# Mutating a minibinder against a 14-3-3 domain-containing protein

The target is a 14-3-3 domain-containing protein from Pentapetalae.

Target sequence: MATSSPREDNVYLAKLAEQAERYEEMVKFMETVVSAVPSSDELSVEERNLLSVAYKNVIGARRATSPSSVSTGPRSRLSCPRFAPES

Starting binder: PNLLLALVRQGPATAQEVLLNVADDFPDDVERMVEEFAARNAGDAEVRRFARSTLRAIRRLRSQ

Predicted starting complex, target first:
Amino acid sequence: MATSSPREDNVYLAKLAEQAERYEEMVKFMETVVSAVPSSDELSVEERNLLSVAYKNVIGARRATSPSSVSTGPRSRLSCPRFAPES
Amino acid sequence: PNLLLALVRQGPATAQEVLLNVADDFPDDVERMVEEFAARNAGDAEVRRFARSTLRAIRRLRSQ
């Protein structure tokens, strides 16, 4: 307990990925979290919430890339230049 | 893709709870996801059982 575990590290990284709207990365970090949980233990409420958020946002991102859902206009909904090149 | 397998291995009841929370907003998408998961892991009896139970639960939500 003196050092952080891969589980704790990857929960932190998943939260950062959520804030950055990088949901496929968020999923990868949560995969590592789940793999690190001992069979005698359970996922915490926080970890379960992050999993639900990750799935909902990956699904939402897939819907946003559907040709039938997007008008032939600008693509600014998902590609805000502000956060991609700077933060 | 492997996240769902890892989640089922950790705790199938927990996996179902997570997916049902998502299915509350996106029932068709989650149903498709579970079907694809089962197809990818067709040789795994735990996955087949999980998928059957979860799809049944989602369809019940959609019927309400």

All structures and binding outcomes described here are computed, and none has been measured.

## N to H at position 21

Binder N21 only grazes target S52 and K56. The histidine mutant should bind about as well as the starting design, which remains the incumbent, the best design so far. H21 rests against both residues and hydrogen bonds to K56, but the extra contact brings no evident gain.

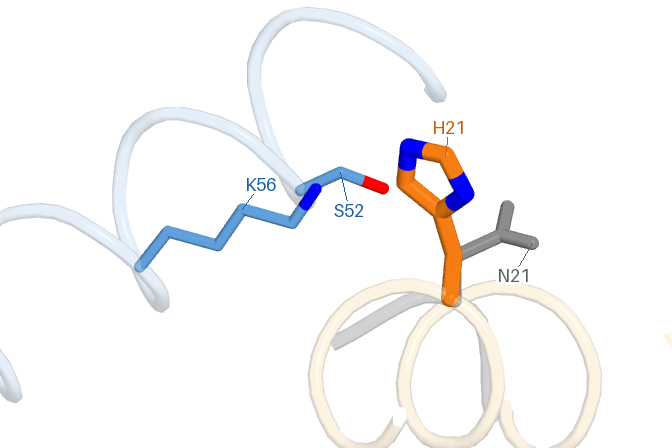
N to H at position 21 beside target S52 and K56, with the old side chain gray, the new one orange and target residues blue. Only one of the repeated predictions is pictured each time, with dashes for its possible hydrogen bonds; the description keeps to bonds found in a majority of the models.

## A to L at position 6, E to T at 17, V to I at 18

Binder A6 touches target V34, E17 forms a salt bridge with target R48, and V18 lies against target R48, L51 and Y55. Together the mutations make no real difference to predicted binding, and the incumbent stays.

L6 meets E31 instead, T17 has no steady partner, and I18 keeps valine's contacts. Isoleucine, similarly branched and nonpolar, appears tolerable, though gains and losses could be cancelling.

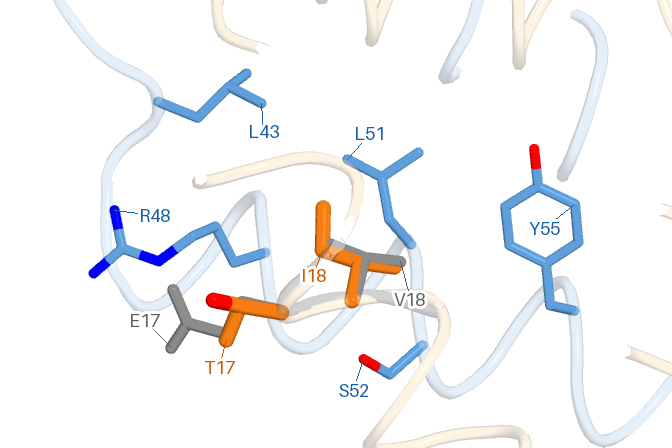
V to I at 18 and E to T at 17 near target R48, L51 and Y55, with the old binder overlaid on the new pose.

## A to I at position 6, V to Y at 18, V to Q at 22

Binder A6 touches target V34, while V18 and V22 cover target R48, L51, S52, Y55 and K56 between them. Against the incumbent, this mutant loses heavily on predicted affinity.

No reliable bound structure emerges. A bulky ring and a polar amide may fit poorly where two compact valines sat, but no single mutation can be blamed.

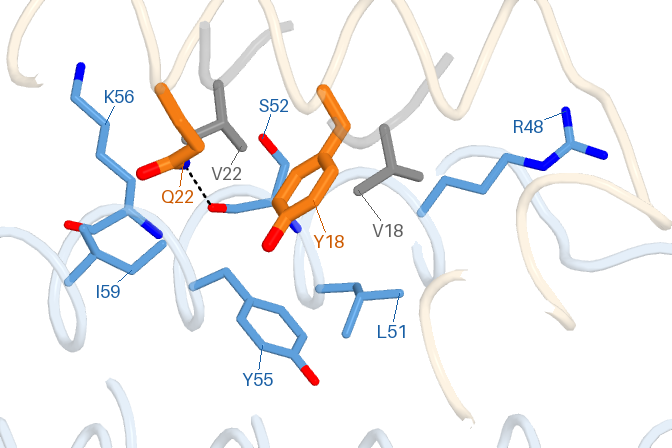
V to Y at 18 and V to Q at 22, with target R48, L51, S52, Y55 and K56.

## L to P at position 3, V to E at 18, V to F at 30

Binder L3 spans target V27, M30, E31, V34, L51 and Y55. Binder V18 also meets L51 and Y55, while V30 just brushes target I59. Set against the incumbent, this mutant is predicted to be a much weaker binder.

Its placement on the target is uncertain. Proline could disturb the first helix, glutamate brings charge to a largely nonpolar patch, and phenylalanine needs extra room. Any of these might contribute.

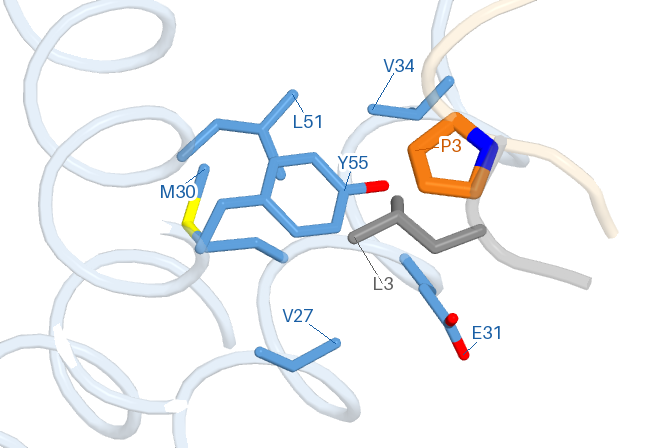
L to P at position 3, with target V27, M30, E31, V34, L51 and Y55.

## L to Y at position 19

Binder L19 leans on target Y55. After the mutation, the binder is expected to hold on more loosely than the incumbent does. Y19 keeps the contact and adds a hydrogen bond to Y55, so the contacts do not explain the loss. Perhaps a rigid ring fits less comfortably than leucine.

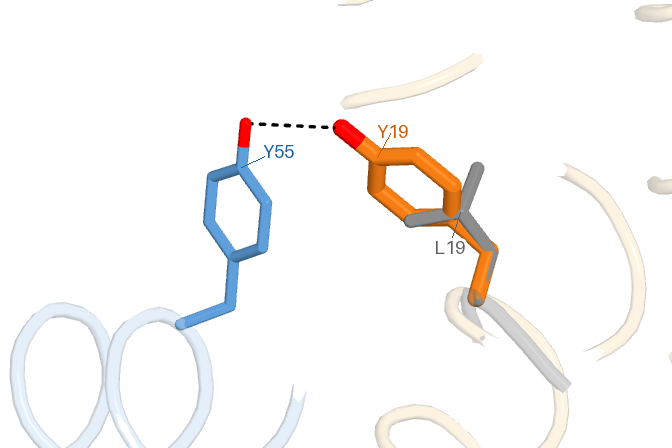
L to Y at position 19 beside target Y55.

## E to Y at position 17, V to M at 18

Binder E17 pairs with target R48, and V18 touches target R48, L51 and Y55. The mutant should bind far less avidly than the incumbent.

Y17 finds no lasting contact, and M18 retains only L51. Binder L19 and V22 also lose target Y55, suggesting that the second helix sits differently. The two mutations are not separated here.

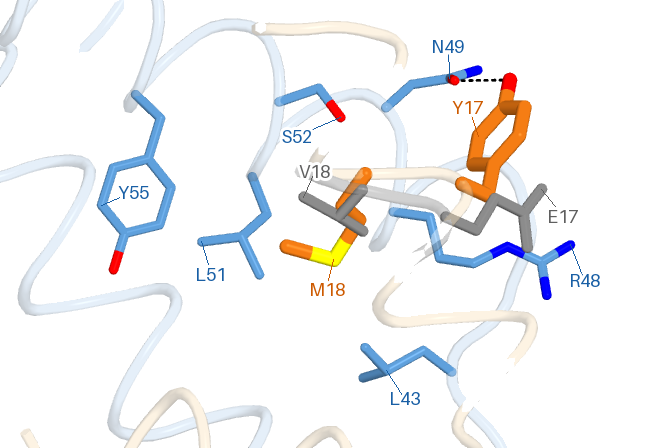
V to M at 18 and E to Y at 17 near target R48, L51 and Y55.

## A to L at position 6, D to M at 25, E to R at 36

Binder A6 touches target V34, D25 makes a salt bridge with target K56, and E36 has no steady partner. These mutations improve predicted binding, and all three pass into the new incumbent.

L6 reaches both E31 and V34. M25 lies against K56, which gains a hydrogen bond from binder N21, while R36 makes no lasting contact. Lysine has a long hydrocarbon stem, so methionine can be a reasonable neighbour. Added nonpolar contact may help, but the credit belongs to the set.

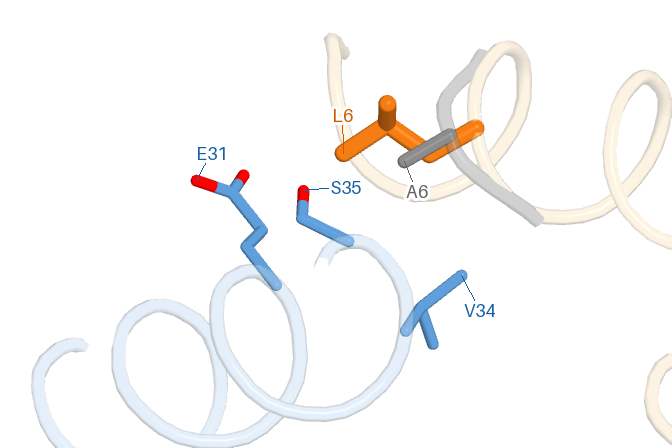
A to L at position 6, with target E31, V34 and S35.

## F to N at position 26

Binder F26, in a loop, rests on target K56, I59 and R63. Against the incumbent, the mutant loses by a wide margin on predicted affinity. N26 makes no steady contact, and binder N21 loses its hydrogen bond to K56. A small amide probably cannot replace the ring's broad nonpolar face.

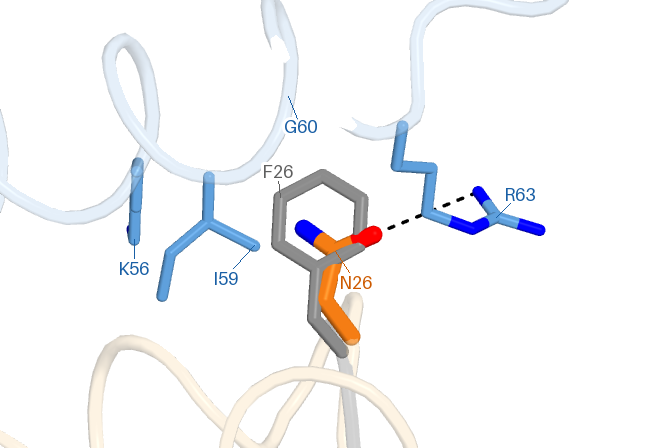
F to N at position 26, with target K56, I59, G60 and R63.

## E to Y at position 17

Binder E17 forms the salt bridge with target R48. Set against the incumbent, this single mutant is a weaker binder in the prediction.

Y17 has no steady partner, and binder L19 loses target Y55. The missing charge pair may matter, yet the mutant containing T17 also lacked it and tied. Tyrosine itself may be part of the problem.

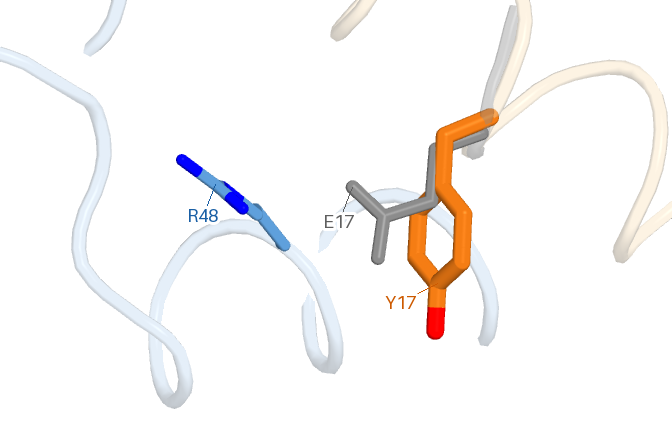
E to Y at position 17 beside target R48.

## N to D at position 21, F to Y at 26

Binder N21 touches target S52 and hydrogen bonds to K56, while F26 covers target K56, I59 and R63. After these mutations, the binder is predicted to hold on more tightly, and both are carried forward.

D21 hydrogen bonds to S52 and forms a salt bridge with K56, again giving that lysine an acidic partner. Y26 keeps the ring's contacts and adds target G60. Either mutation, or both, could supply the gain.

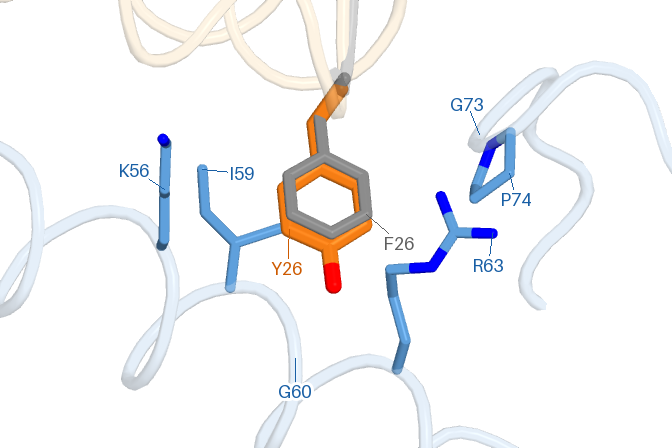
F to Y at position 26 near target K56, I59, G60 and R63, with the old binder overlaid on the new pose.

## L to F at position 19

Binder L19 sits against target Y55. The mutant should bind much less avidly than the incumbent. F19 still touches Y55, and the small contact changes elsewhere hardly explain the drop. Both aromatic replacements fare worse than leucine, which suggests a shape restriction.

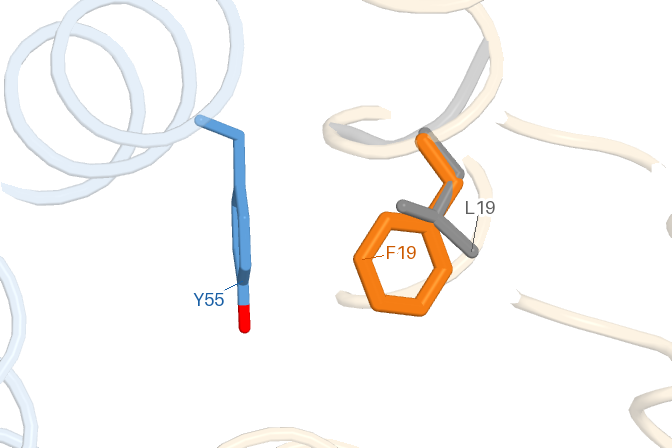
L to F at position 19 beside target Y55.

## L to D at position 6, D to N at 29

Binder L6 contacts target E31 and V34, while D29 touches target I59 and pairs with R63. Together the mutations make predicted binding far worse.

D6 only skims V34 and S35, and its charge may be unwelcome near E31. N29 keeps I59 but trades the salt bridge for a hydrogen bond. Binder V18 and L19 also lose target Y55. Either mutation could be costly.

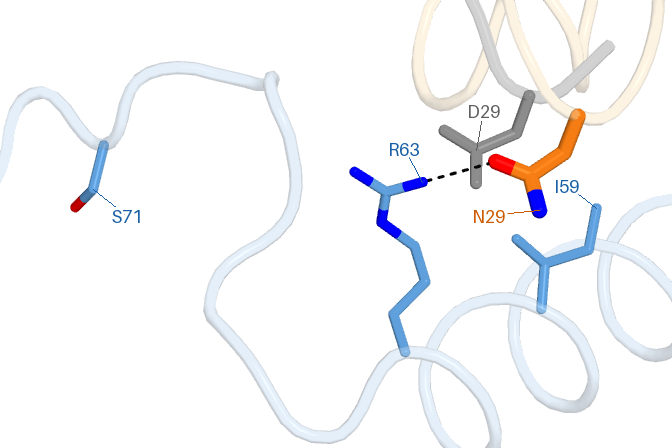
D to N at position 29, with target I59, R63 and S71.

## L to F at positions 3 and 7, P to T at 27

In the incumbent, L3 touches target V27, E31, L51 and Y55, and L7 touches target V34, L51 and Y55. Binder P27 has no steady partner. This mutant roughly ties on predicted affinity and is not kept.

F3 meets E31 and V34, F7 meets V34, L43 and L51, and T27 stays unengaged. Binder Q10 loses its hydrogen bond to the target D41 backbone. This patch seems to accept larger nonpolar groups by rearranging contacts.

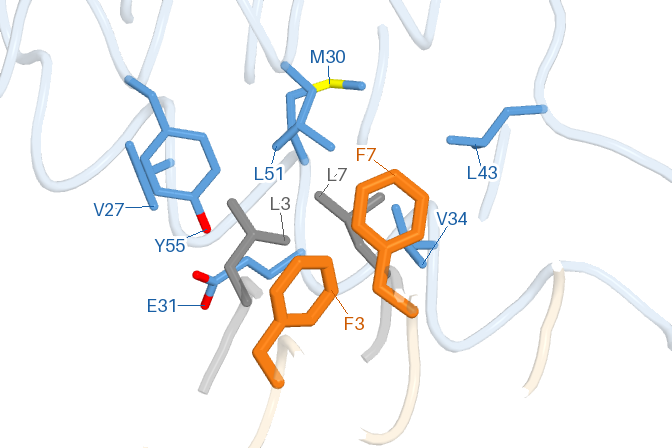
L to F at positions 3 and 7, with target V27, E31, V34, L43, L51 and Y55.

## T to A at position 14

Binder T14 rests against target R48. The mutant is predicted to be an equivalent binder, so the incumbent stays. A14 scarcely reaches R48, implying that threonine's contact contributes little.

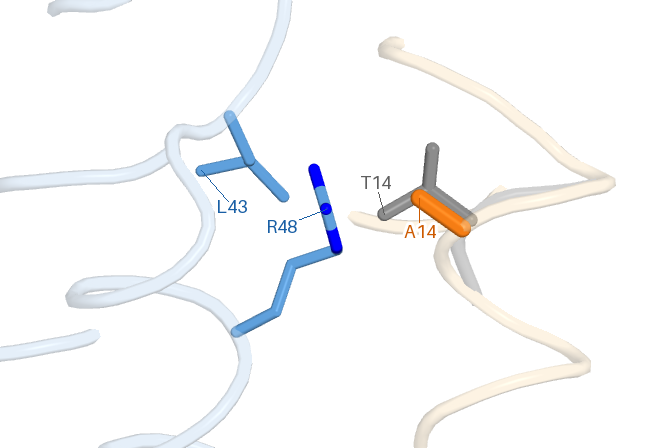
T to A at position 14 near target L43 and R48.

## Y to Q at position 26

Binder Y26 covers target K56, I59, G60 and R63. After the mutation, the binder is expected to hold on far more loosely than the incumbent does. Q26 merely brushes the first three, and binder L19 loses target Y55. Although longer than asparagine, glutamine also seems a poor substitute for a ring.

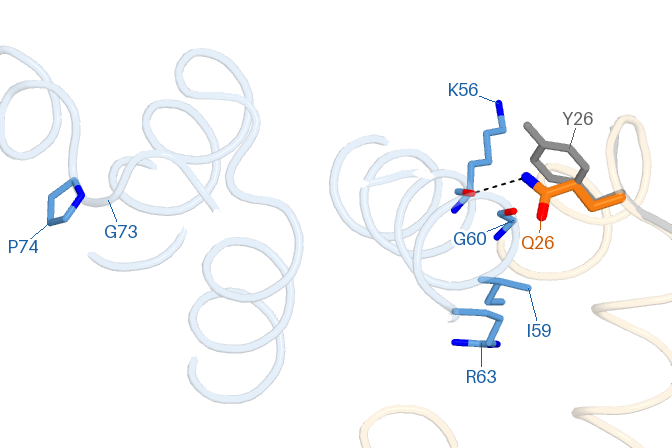
Y to Q at position 26, with target K56, I59, G60 and R63.

## M to W at position 25

Binder M25 lies against target K56. The mutant should bind far less avidly than the incumbent. W25 still touches K56, while binder V18 loses target S52. This says little about the cause, though tryptophan's bulk may unsettle the helix's fit.

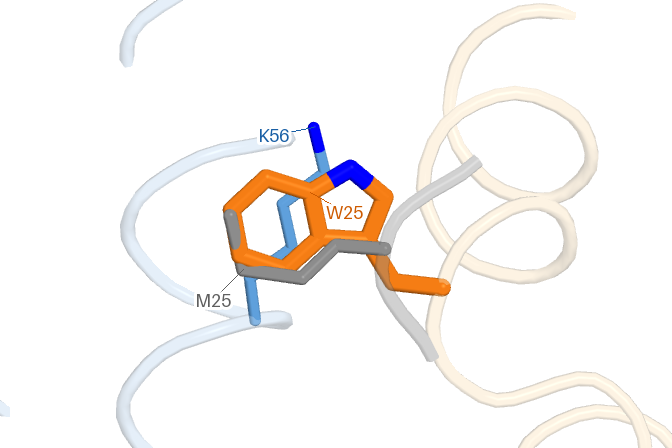
M to W at position 25 beside target K56.

## Y to N at position 26, P to E at 27

Binder Y26 spans target K56, I59, G60 and R63, whereas P27 has no steady partner. The pair of mutations makes predicted binding much worse.

N26 keeps only I59, E27 gains nothing, and binder M25 loses target K56. Given the earlier single mutants at 26, losing the ring is the likeliest cause.

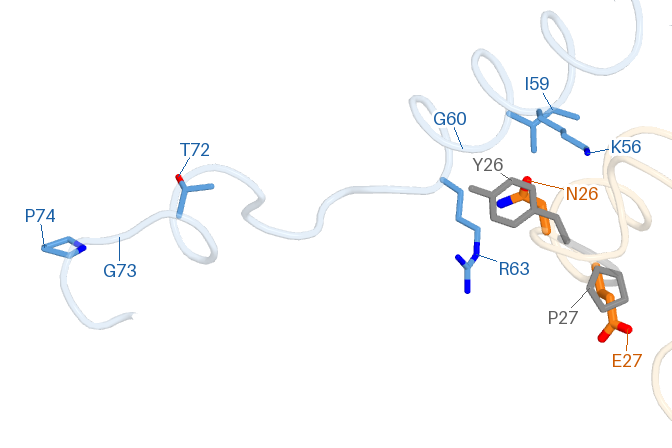
Y to N at 26 and P to E at 27, with target K56, I59, G60 and R63.

## P to S at position 1

Binder P1 makes no lasting target contact. Against the incumbent, the mutant wins on predicted affinity and replaces it. S1 hydrogen bonds to target E31. A small, flexible hydrogen-bond donor plausibly suits that carboxylate better than proline's constrained ring.

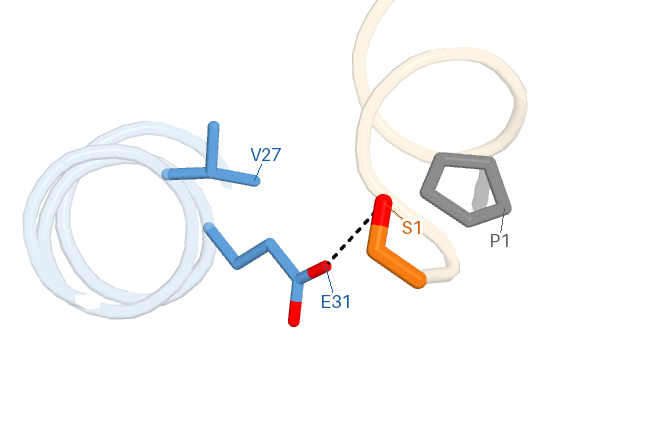
P to S at position 1 near target V27 and E31.

## The resulting design

The best design overall carries S1, L6, D21, M25, Y26 and R36. It is predicted to bind far better than the starting design, with a confidently modelled interface.

Final binder: SNLLLLLVRQGPATAQEVLLDVADMYPDDVERMVERFAARNAGDAEVRRFARSTLRAIRRLRSQ

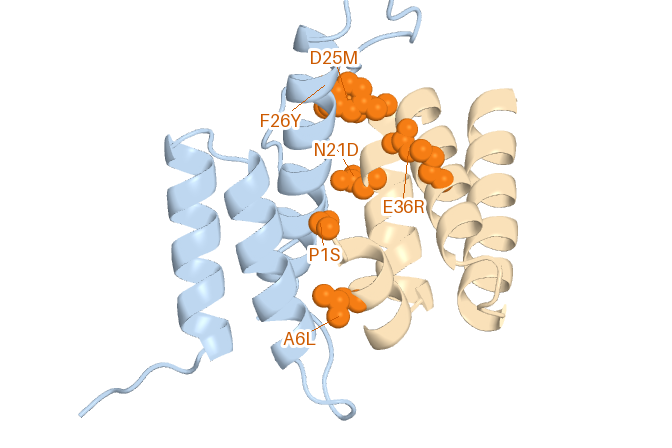
The whole final complex, with the target pale blue, the binder pale orange and side chains that differ from the start as orange spheres.

## What this target wants from a binder

The predictions favor nonpolar cover over target V34, L51, Y55 and I59. Binder L3, L6 and L7 supply it from the first helix, where phenylalanines at 3 and 7 appear tolerable. V18, L19 and V22 continue it along the second, and M33 adds to it from the third. This middle stretch seems to prefer compact aliphatic side chains. The clearest preference is an aromatic ring at binder position 26, against target K56, I59 and R63.

Around that surface, the favored design pairs acids with target bases: E17 with R48 in earlier models, D21 with K56, and D29 with R63. Binder S1 hydrogen bonds to target E31, and Q10 to the target D41 backbone. Position 14 seems undemanding. Binder R36 ends up near like-charged target R62, so its inclusion is no evidence that it helps.

The predictions argue against amides at binder position 26, aromatic rings at 19, tryptophan at 25 and tyrosine at 17. Proline at 3, aspartate at 6, asparagine at 29, glutamine at 22, and tyrosine, glutamate or methionine at 18 also deserve caution, although each appears only alongside other mutations.